The target was a phage tail assembly protein from Enterobacteriaceae, or possibly one domain of it: MAQDYHHGVRVVEINEGKRGKTEIAEIVLRKPQSGALRGTRLQAIMDMDVGAMMTIIPRISTPALTAQEMAEMDPADLTALSVEVVTFLLKKSVLAGLPTA

The starting binder was an antibody Fv: VH: QVQLVQSGAEVKKPGSSVKVSCKASGYTFDLYDINWVRQAPGQGLEWMGRVFPDGSLTDYAEKFKKRVTITADKSTSTAYMELSSLRSEDTAVYYCARRSDDPSYLYYWGQGTLVTVSS VL: EIVLTQSPDFQSVTPKEKVTITCSANSAIKYLYWYQQKPDQSPKLWVHGATNLASGVPSRFSGSGSGTDFTLTINSLEAEDAATYYCHHYSVGSQTFGGGTKVEIK

Here is the predicted structure of the unmutated complex.
């Protein structure tokens, strides 16, 4: 698996993903636009706050996850998705945070 | 409705290259990867690789990694598979395929493109 | 790299008889699919998640297994079931097919 953070896509393996009897083996996350961050705090996302992740992940995921699916997600799968969300912002945060003095 | 329509059959000489196209319609092209699978006459299915049009992320099967290039053109909603240094054993039907909306299995298939490699 | 080994390569079976197709992985896998393919057609999803029949698949089919050993069973073969069946493994960055099992009516 390539760890190229220049891609606007993250593909995350899901180990306990189900929608009824249908398995979800992977979830694709797209780089969030600022509108997708609406209603969340950047620091909460960087801290991997569960509430923030439950808000942002459905907005950028394929398949588009429901609130109930987020609430019932295996914690290890949620963590894997949350790490990838942070990496989208970490690159922006690092670039934006570089000293200009 | 999702459709994948492939380019026509090709006859090639050993050592040349072939580029097969797969025009997608009926969905947002950027949201799903396009997979390429081939089947030699009388043989089984072989996954060759995939491309995510948004972000241009690719994965290649090790067997084809050195000879295959899979690309996508978002402006035309078309994926391409180019196989170089063709040999007679590359004679096969080449399929493009897209996964289902929710599950990760390959559900939508193109009609297949026969590529014949003969001297 | 995951390798899927199907057995047998070929079966010729009397109508109404049971068909058993196996698929063995070289290491444990979580996501295993079965496809049916008839001559000159694209493959069709038949079973997903090792055990769940795809929409429209007759109940005479069943899938079972987990880990490294998986089975597709047709409990009473019908003429329309003559086809080649493939197992398929999906993981991020890697997909493989078994070699296929051709089933014919005797």
């Amino acid at each position: 698996m390539a760890q190229d953070y220049h891609h606007g896509v993250r593909v995350v393996e899901i180990n306990e993903g189900k929608r009824g009897k249908t398995e979800i083996a992977e979830i694709v996350l797209r780089k969030p636009q600022s509108g997708a961050l609406r209603g969340t705090r950047l620091q909460a996302i960087m801290d991997m706050d569960v509430g923030a992740m439950m808000t942002i992940i459905p907005r950028i995921s394929t398949p588009a996850l429901t609130a109930q699916e987020m609430a019932e997600m295996d914690p290890a799968d949620l963590t894997a998705l949350s790490v990838e969300v942070v990496t989208f912002l970490l690159k922006k945060s690092v670039l934006a945070g570089l000293p200009t003095a | 409705q999702v459709q994948l329509v492939q380019s026509g059959a090709e006859v090639k000489k050993p050592g040349s290259s072939v580029k097969v196209s797969c025009k997608a319609s009926g969905y947002t092209f950027d949201l799903y990867d396009i997979n390429w699978v081939r089947q030699a006459p009388g043989q089984g299915l072989e996954w060759m690789g995939r491309v995510f049009p948004d972000g241009s992320l690719t994965d290649y099967a090790e067997k084809f990694k050195k000879r295959v290039t899979i690309t996508a053109d978002k402006s035309t909603s078309t994926a391409y598979m180019e196989l170089s240094s063709l040999r007679s054993e590359d004679t096969a039907v080449y399929y493009c395929a897209r996964r289902s909306d929710d599950p990760s299995y390959l559900y939508y298939w193109g009609q297949g493109t026969l590529v014949t490699v003969s001297s | 790299e995951i390798v899927l080994t199907q057995s047998p390569d070929f079966q010729s079976v009397t109508p109404k008889e049971k068909v058993t197709i196996t698929c063995s992985a070289n290491s444990a896998i979580k996501y295993l699919y079965w496809y049916q393919q008839k001559p000159d057609q694209s493959p069709k999803l038949w079973v997903h998640g090792a055990t769940n029949l795809a929409s429209g698949v007759p109940s005479r089919f069943s899938g079972s297994g987990s880990g490294t050993d998986f089975t597709l069973t047709i409990n009473s073969l019908e003429a329309e079931d003559a086809a080649t069946y493939y197992c398929h493994h999906y993981s991020v960055g890697s997909q493989t097919f078994g070699g296929g099992t051709k089933v014919e009516i005797k």

The site comprised strand residues Val9, Val11, Glu13, Glu26, Val28 and Arg30, together with loop residues including His7, Ile14 to Glu16, Arg19, Lys21 to Ala25, Thr62 and Pro63. Below, target residues carry no prefix, while H: and L: mark the binder's heavy and light chains, each numbered sequentially. None of these antibodies was made or assayed, so all structures and binding effects are predictions. Each step was compared with the baseline, the best design up to that point.

## Step 1: H:Asp102→Met

H:Asp102, in CDR-H3, lay against Arg19 and formed a salt bridge with it. With methionine there, predicted binding was essentially unchanged, and the baseline was kept. The new side chain rested on Arg19, Thr22, Ile24 and Pro63, while L:Tyr33 lost its packing against Glu23. Broader nonpolar contact may have offset the missing charge pair.

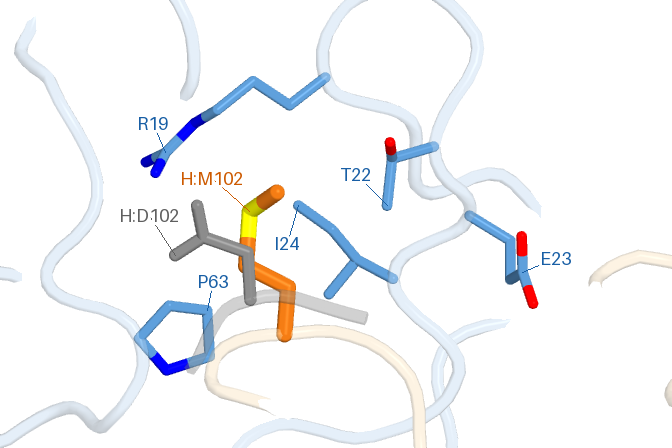
H:Asp102→Met near Arg19, Thr22, Ile24 and Pro63, with the old side chain in gray, the new one in orange and target residues in blue. Only one of the repeated predictions is pictured each time, with dashes for its possible hydrogen bonds; the text follows the consensus of the predictions, so the two can differ.

## Step 2: L:Val92→Tyr

In CDR-L3, L:Val92 sat against Val11 and Glu13. The tyrosine variant ranked far worse. It could not be placed reliably on the target, so its contacts are unknown, but an aromatic ring may have been too bulky beside this strand.

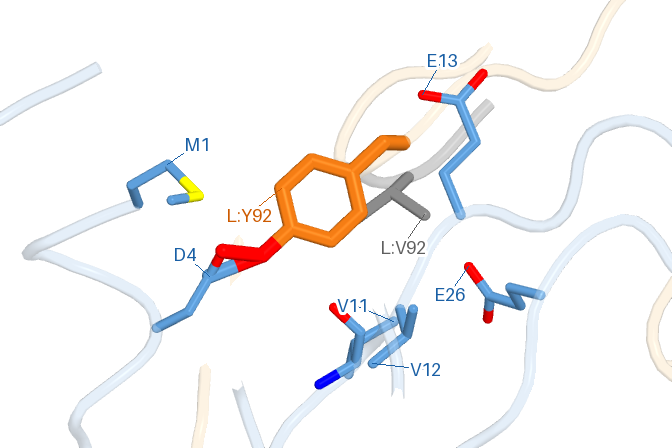
L:Val92→Tyr with Val11, Glu13 and Glu26.

## Step 3: L:Val92→Met

The same valine, in contact with Val11 and Glu13, was next replaced by flexible methionine. This design came out behind in the prediction, and its placement was also uncertain. Hydrophobicity alone seemed insufficient, suggesting that valine's compact shape mattered.

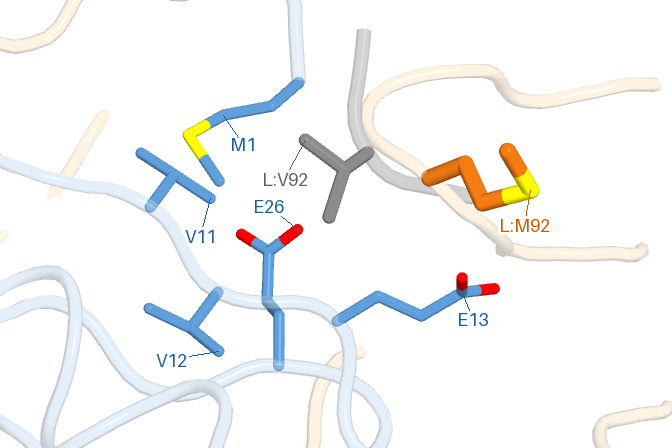
L:Val92→Met beside Val11, Val12 and Glu13.

## Step 4: H:Ser104→Tyr

H:Ser104 of CDR-H3 made a hydrogen bond to the backbone of Ala25. Computed binding went down with tyrosine. No dependable complex emerged, though a residue so close to the target's main chain plausibly had little room to grow.

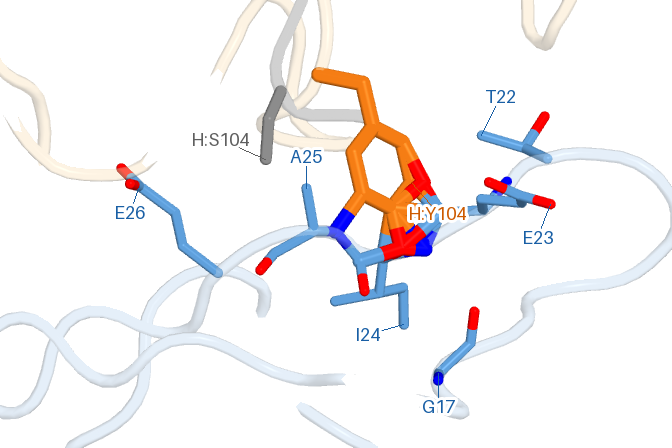
H:Ser104→Tyr near Ile24, Ala25 and Glu26.

## Step 5: H:Leu57→Ser

H:Leu57, in CDR-H2, only grazed His7 and Val11. Changing it to serine made the antibody far less likely to bind, by the model, and left its position on the target unresolved. Such light contacts hardly explain the drop; leucine may have supported its own loop or sheltered the nearby valines.

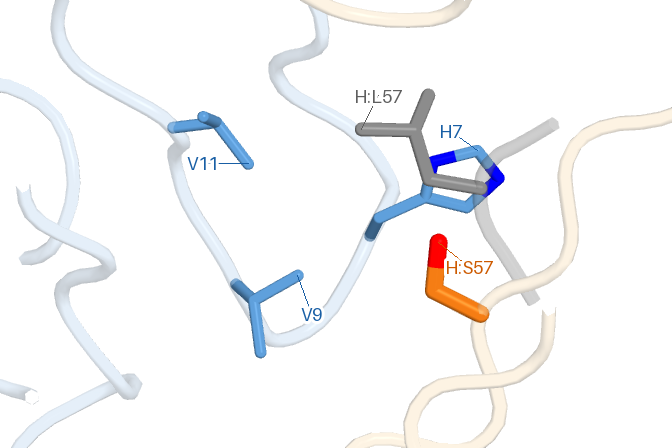
H:Leu57→Ser with His7, Val9 and Val11.

## Step 6: L:His48→Asn

The framework residue L:His48 leaned on Thr22 and hydrogen-bonded to Glu23. The asparagine variant ranked about level with the baseline, which stayed in place. Asparagine hydrogen-bonded to Thr22 instead. Meanwhile, L:Tyr33 lost its packing and L:Gly49 its backbone hydrogen bond with Glu23, and the salt bridge from L:Lys30 to Glu16 disappeared. This polar part of the interface appeared to tolerate rearrangement.

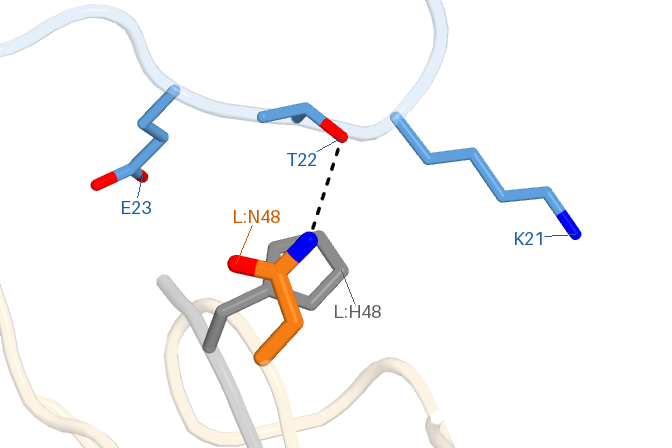
L:His48→Asn beside Lys21, Thr22 and Glu23.

## Step 7: L:Val92→Thr

Threonine put a hydroxyl in place of one methyl of L:Val92, the neighbour of Val11 and Glu13. The prediction barely moved, and valine was retained. Threonine kept the Val11 contact and traded packing against Glu13 for a hydrogen bond to Glu26. Its short, branched shape probably let it fit where tyrosine and methionine had not.

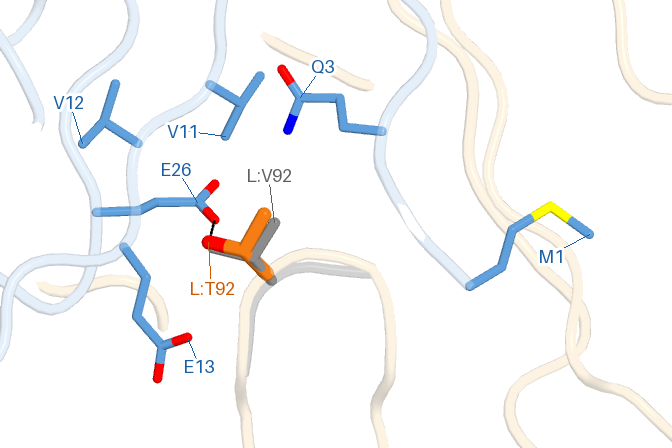
L:Val92→Thr with Val11, Glu13 and Glu26.

## Step 8: H:Arg50→Gly

H:Arg50 of CDR-H2 formed a salt bridge with Glu26. Predicted binding was greatly reduced by glycine, and the model found no convincing arrangement for the complex. Removing the side chain presumably left a cavity and less positive charge between Glu26 and the nearby, like-charged H:Asp33.

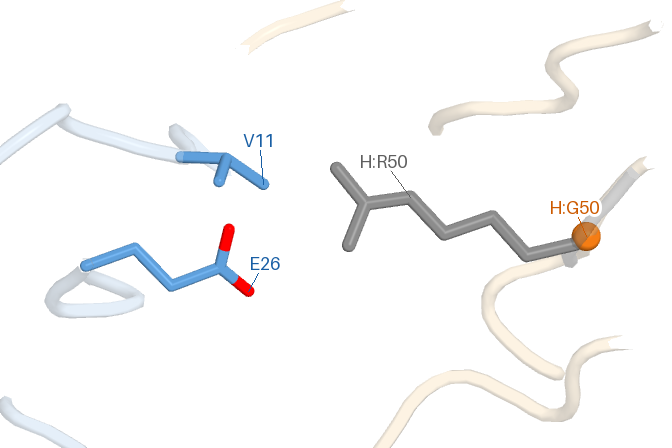
H:Arg50→Gly, laid onto the earlier design's pose, with Val11 and Glu26.

## Step 9: H:Ser100→Asp

H:Ser100, in CDR-H3, had no consistent contact with the target. The aspartate variant came out ahead in the prediction and became the baseline. Aspartate made no lasting contact either, and Glu23 lost both its packing with L:Tyr33 and its hydrogen bond with L:His48. The contacts do not explain the gain; an effect on the loop's shape is one possibility.

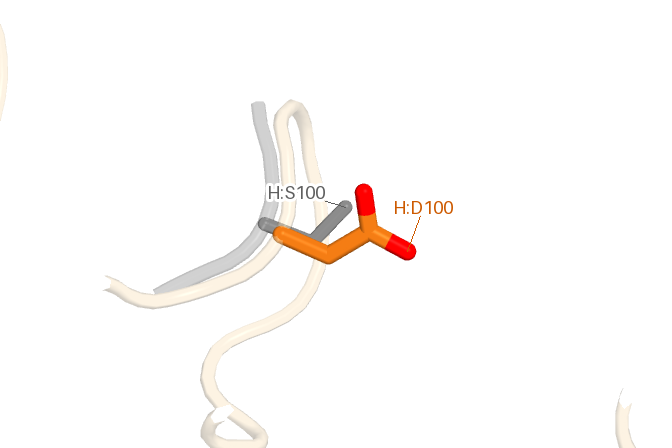
H:Ser100→Asp, with no target residue close enough to be drawn.

## Step 10: H:Leu57→Gln

In the new baseline, H:Leu57 rested against His7. Glutamine in its place ranked worse. It only brushed Val9 and Val11, and L:Tyr31 lost its hydrogen bond to the Ile14 backbone. H:Arg99 regained packing and a salt bridge with Glu26, both absent from this baseline, and L:His48 bonded to Glu23 again. Taken with serine, the result suggested a preference for a nonpolar side chain here.

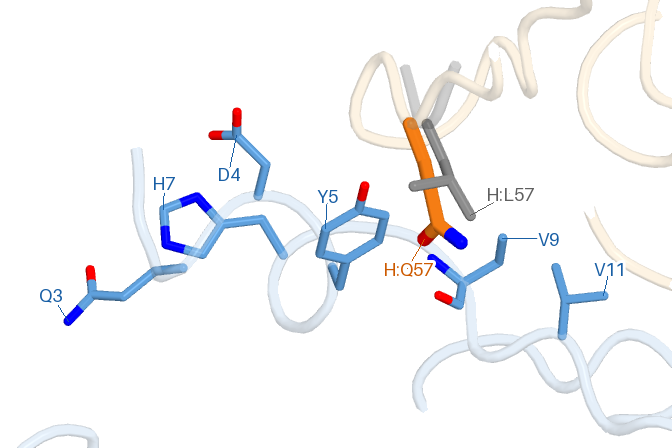
H:Leu57→Gln near His7, Val9 and Val11.

## Step 11: H:Ser104→Asn

By now H:Ser104 lay only loosely against Ala25 and Glu26. With asparagine, the design was less likely to bind, by the model. The amide nevertheless met Glu26 and hydrogen-bonded to it, and the H:Arg99 salt bridge returned. These contacts do not account for the decline, but both larger replacements had fallen behind, as if the loop needed a small residue here.

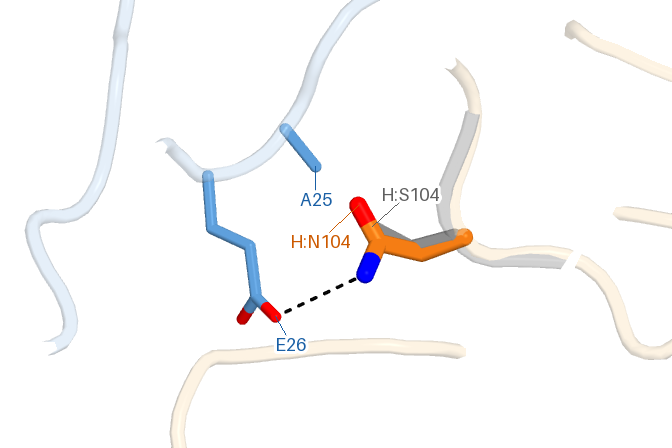
H:Ser104→Asn with Ala25 and Glu26.

## Step 12: H:Leu31→Trp

H:Leu31 of CDR-H1 lay along Arg30. Tryptophan lowered computed binding. Its ring also lay against Arg30; elsewhere, H:Arg99 recovered its Glu26 contacts and H:Asp102 reached Pro63, while L:Lys30 stopped packing against Asn15. The larger side chain found no new partner, although the cause of the loss was unclear.

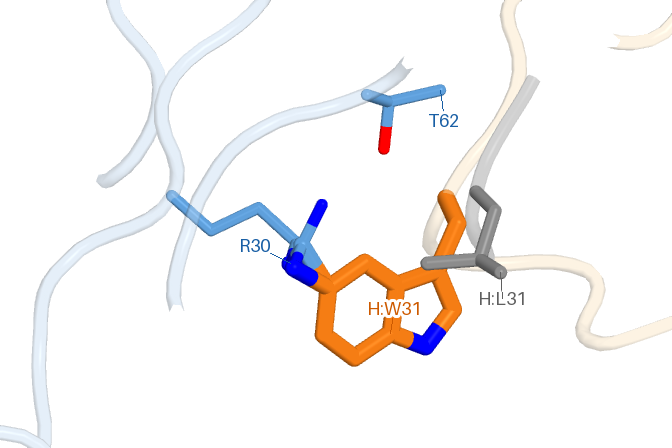
H:Leu31→Trp beside Arg30 and Thr62.

## Step 13: H:Pro103→Gly

H:Pro103, within CDR-H3, pressed against Thr22. Predicted binding was greatly improved by glycine, and the mutation was carried forward alongside H:Asp100. Glycine itself only skimmed Thr22 and Glu23, but H:Leu57 now met Val9, L:His48 met Thr22, and H:Arg99 formed its salt bridge with Glu26. That bridge had also returned in poorer variants, so it was unlikely to be the whole explanation. Removing the rigid ring probably let the loop, and the antibody with it, settle more comfortably.

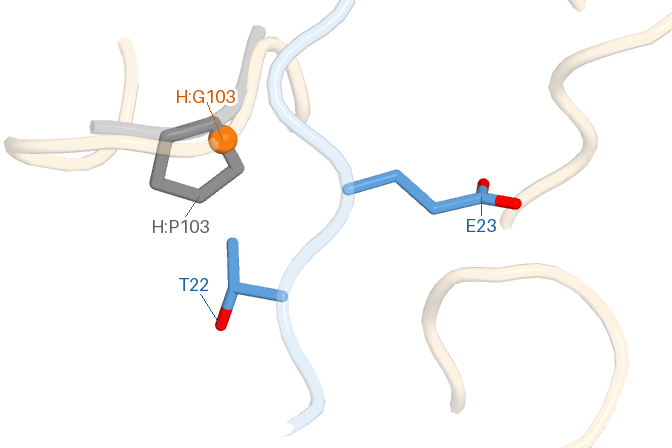
H:Pro103→Gly with Thr22 and Glu23.

## Step 14: H:Tyr105→Gln

H:Tyr105, further along CDR-H3, made only marginal contact with Thr22. The glutamine variant ranked far below the new baseline. It was similarly peripheral to Thr22 and Glu23, and H:Arg99 gained packing against Glu26. With no explanation at the interface, the ring may have served to brace the loop or the pairing of the two chains.

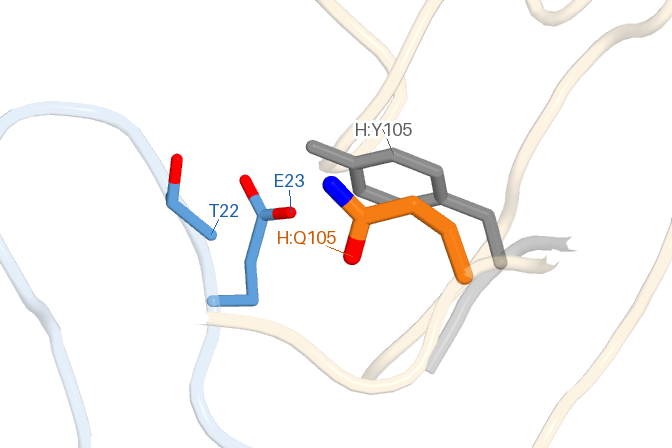
H:Tyr105→Gln near Thr22 and Glu23.

## Step 15: L:Val92→Gln

In this baseline, L:Val92 sat against Glu13. Computed binding fell when it became glutamine. The new residue kept that contact and added a hydrogen bond to Glu13, while L:Lys30 paired with Glu16 and L:Tyr31 bonded to the Asn15 backbone. However, H:Arg99 exchanged its Glu26 salt bridge for a hydrogen bond to that residue's backbone, and L:His48 lost its packing against Thr22. As with tyrosine and methionine, a longer side chain may have disturbed the fit.

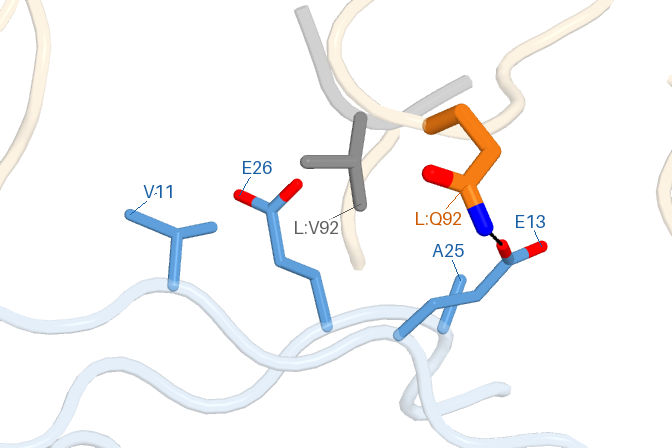
L:Val92→Gln with Val11, Glu13 and Glu26.

## Step 16: H:Gly103→Phe

H:Gly103, which just reached Thr22 and Glu23, was replaced by phenylalanine. The variant came out far behind in the prediction, even though its ring spread across Arg19, Thr22, Glu23 and Ile24. Since glycine had outranked proline too, backbone freedom or a lack of bulk seemed to matter more here than contact area.

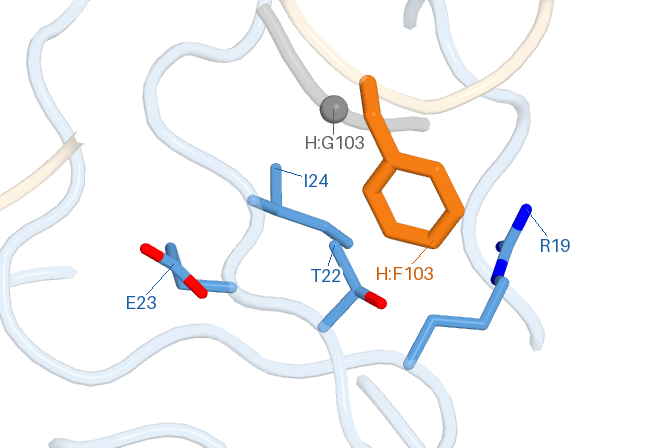
H:Gly103→Phe among Arg19, Thr22, Glu23 and Ile24.

## Step 17: H:Arg99→His

H:Arg99 of CDR-H3 was salt-bridged to Glu26. Histidine sent computed binding sharply down. It held no steady contact with the target, the hydrogen bonds from L:Lys30 and L:Asn52 to the backbones of Asn15 and Lys21 disappeared, and L:His48 lost its packing against Thr22. Shorter and mostly uncharged, histidine probably could not stand in for arginine opposite Glu26.

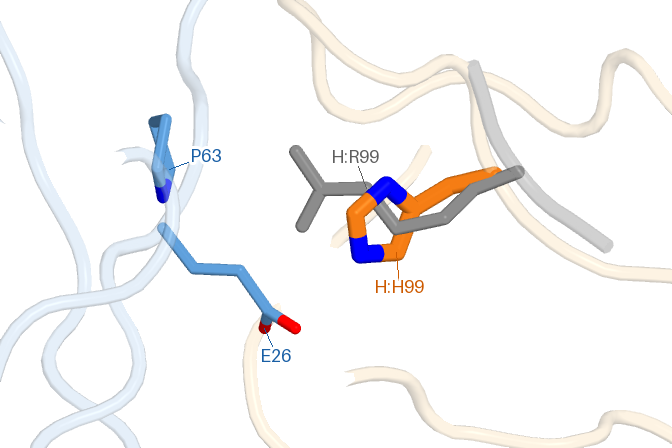
H:Arg99→His with Glu26 and Pro63.

## Step 18: H:Gly55→Asn

H:Gly55, in CDR-H2, passed lightly by His7 and Gly8. The asparagine variant was far less likely to bind, by the model. Its side chain lay against His7, Gly8 and Val9, with no other contacts changing. It may have crowded this stretch of the target or strained a turn suited to glycine.

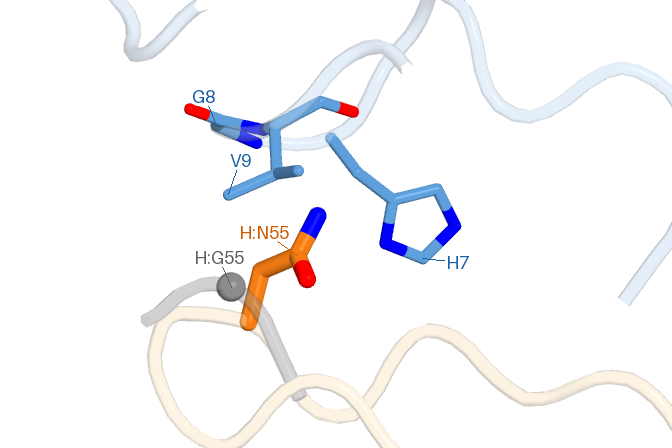
H:Gly55→Asn beside His7, Gly8 and Val9.

## The resulting design

The best design carried H:Ser100→Asp + H:Pro103→Gly. It ranked far better than the starting antibody, although its interface was predicted with only moderate confidence.

Its sequence was: VH: QVQLVQSGAEVKKPGSSVKVSCKASGYTFDLYDINWVRQAPGQGLEWMGRVFPDGSLTDYAEKFKKRVTITADKSTSTAYMELSSLRSEDTAVYYCARRDDDGSYLYYWGQGTLVTVSS VL: EIVLTQSPDFQSVTPKEKVTITCSANSAIKYLYWYQQKPDQSPKLWVHGATNLASGVPSRFSGSGSGTDFTLTINSLEAEDAATYYCHHYSVGSQTFGGGTKVEIK

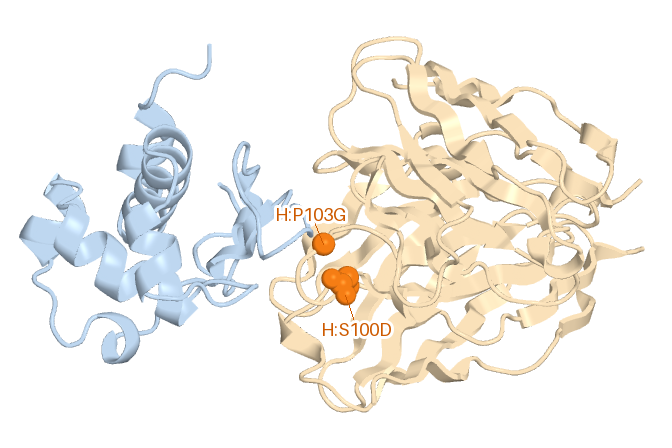
The whole final complex, with the target in pale blue, the binder in pale orange and the side chains that differ from the start as orange spheres.

## What the target wanted from a binder

The predictions favored long, positively charged side chains facing Glu26, supplied by H:Arg50 and H:Arg99. They also favored nonpolar H:Leu57 beside Val9, a short branched residue such as valine or threonine at L:92, and leucine over tryptophan at H:31, against Arg30. The final model rested as well on H:Phe52 over Val11 and Val28, on L:Tyr90 at Glu26, and on hydrogen bonds from L:Lys30, L:Tyr31 and L:Asn52 to the target's backbone, though none of these residues was varied.

In CDR-H3, the model preferred aspartate at H:100, glycine at H:103, serine at H:104 and tyrosine at H:105, probably more for the loop's shape than for direct contact. H:102 tolerated methionine, and L:48 asparagine. By the predictions, the changes to avoid were removing either arginine, making H:57 polar, losing the H:105 ring, and adding bulk at H:55, H:103, H:104 or L:92, even where the larger side chain touched more of the target.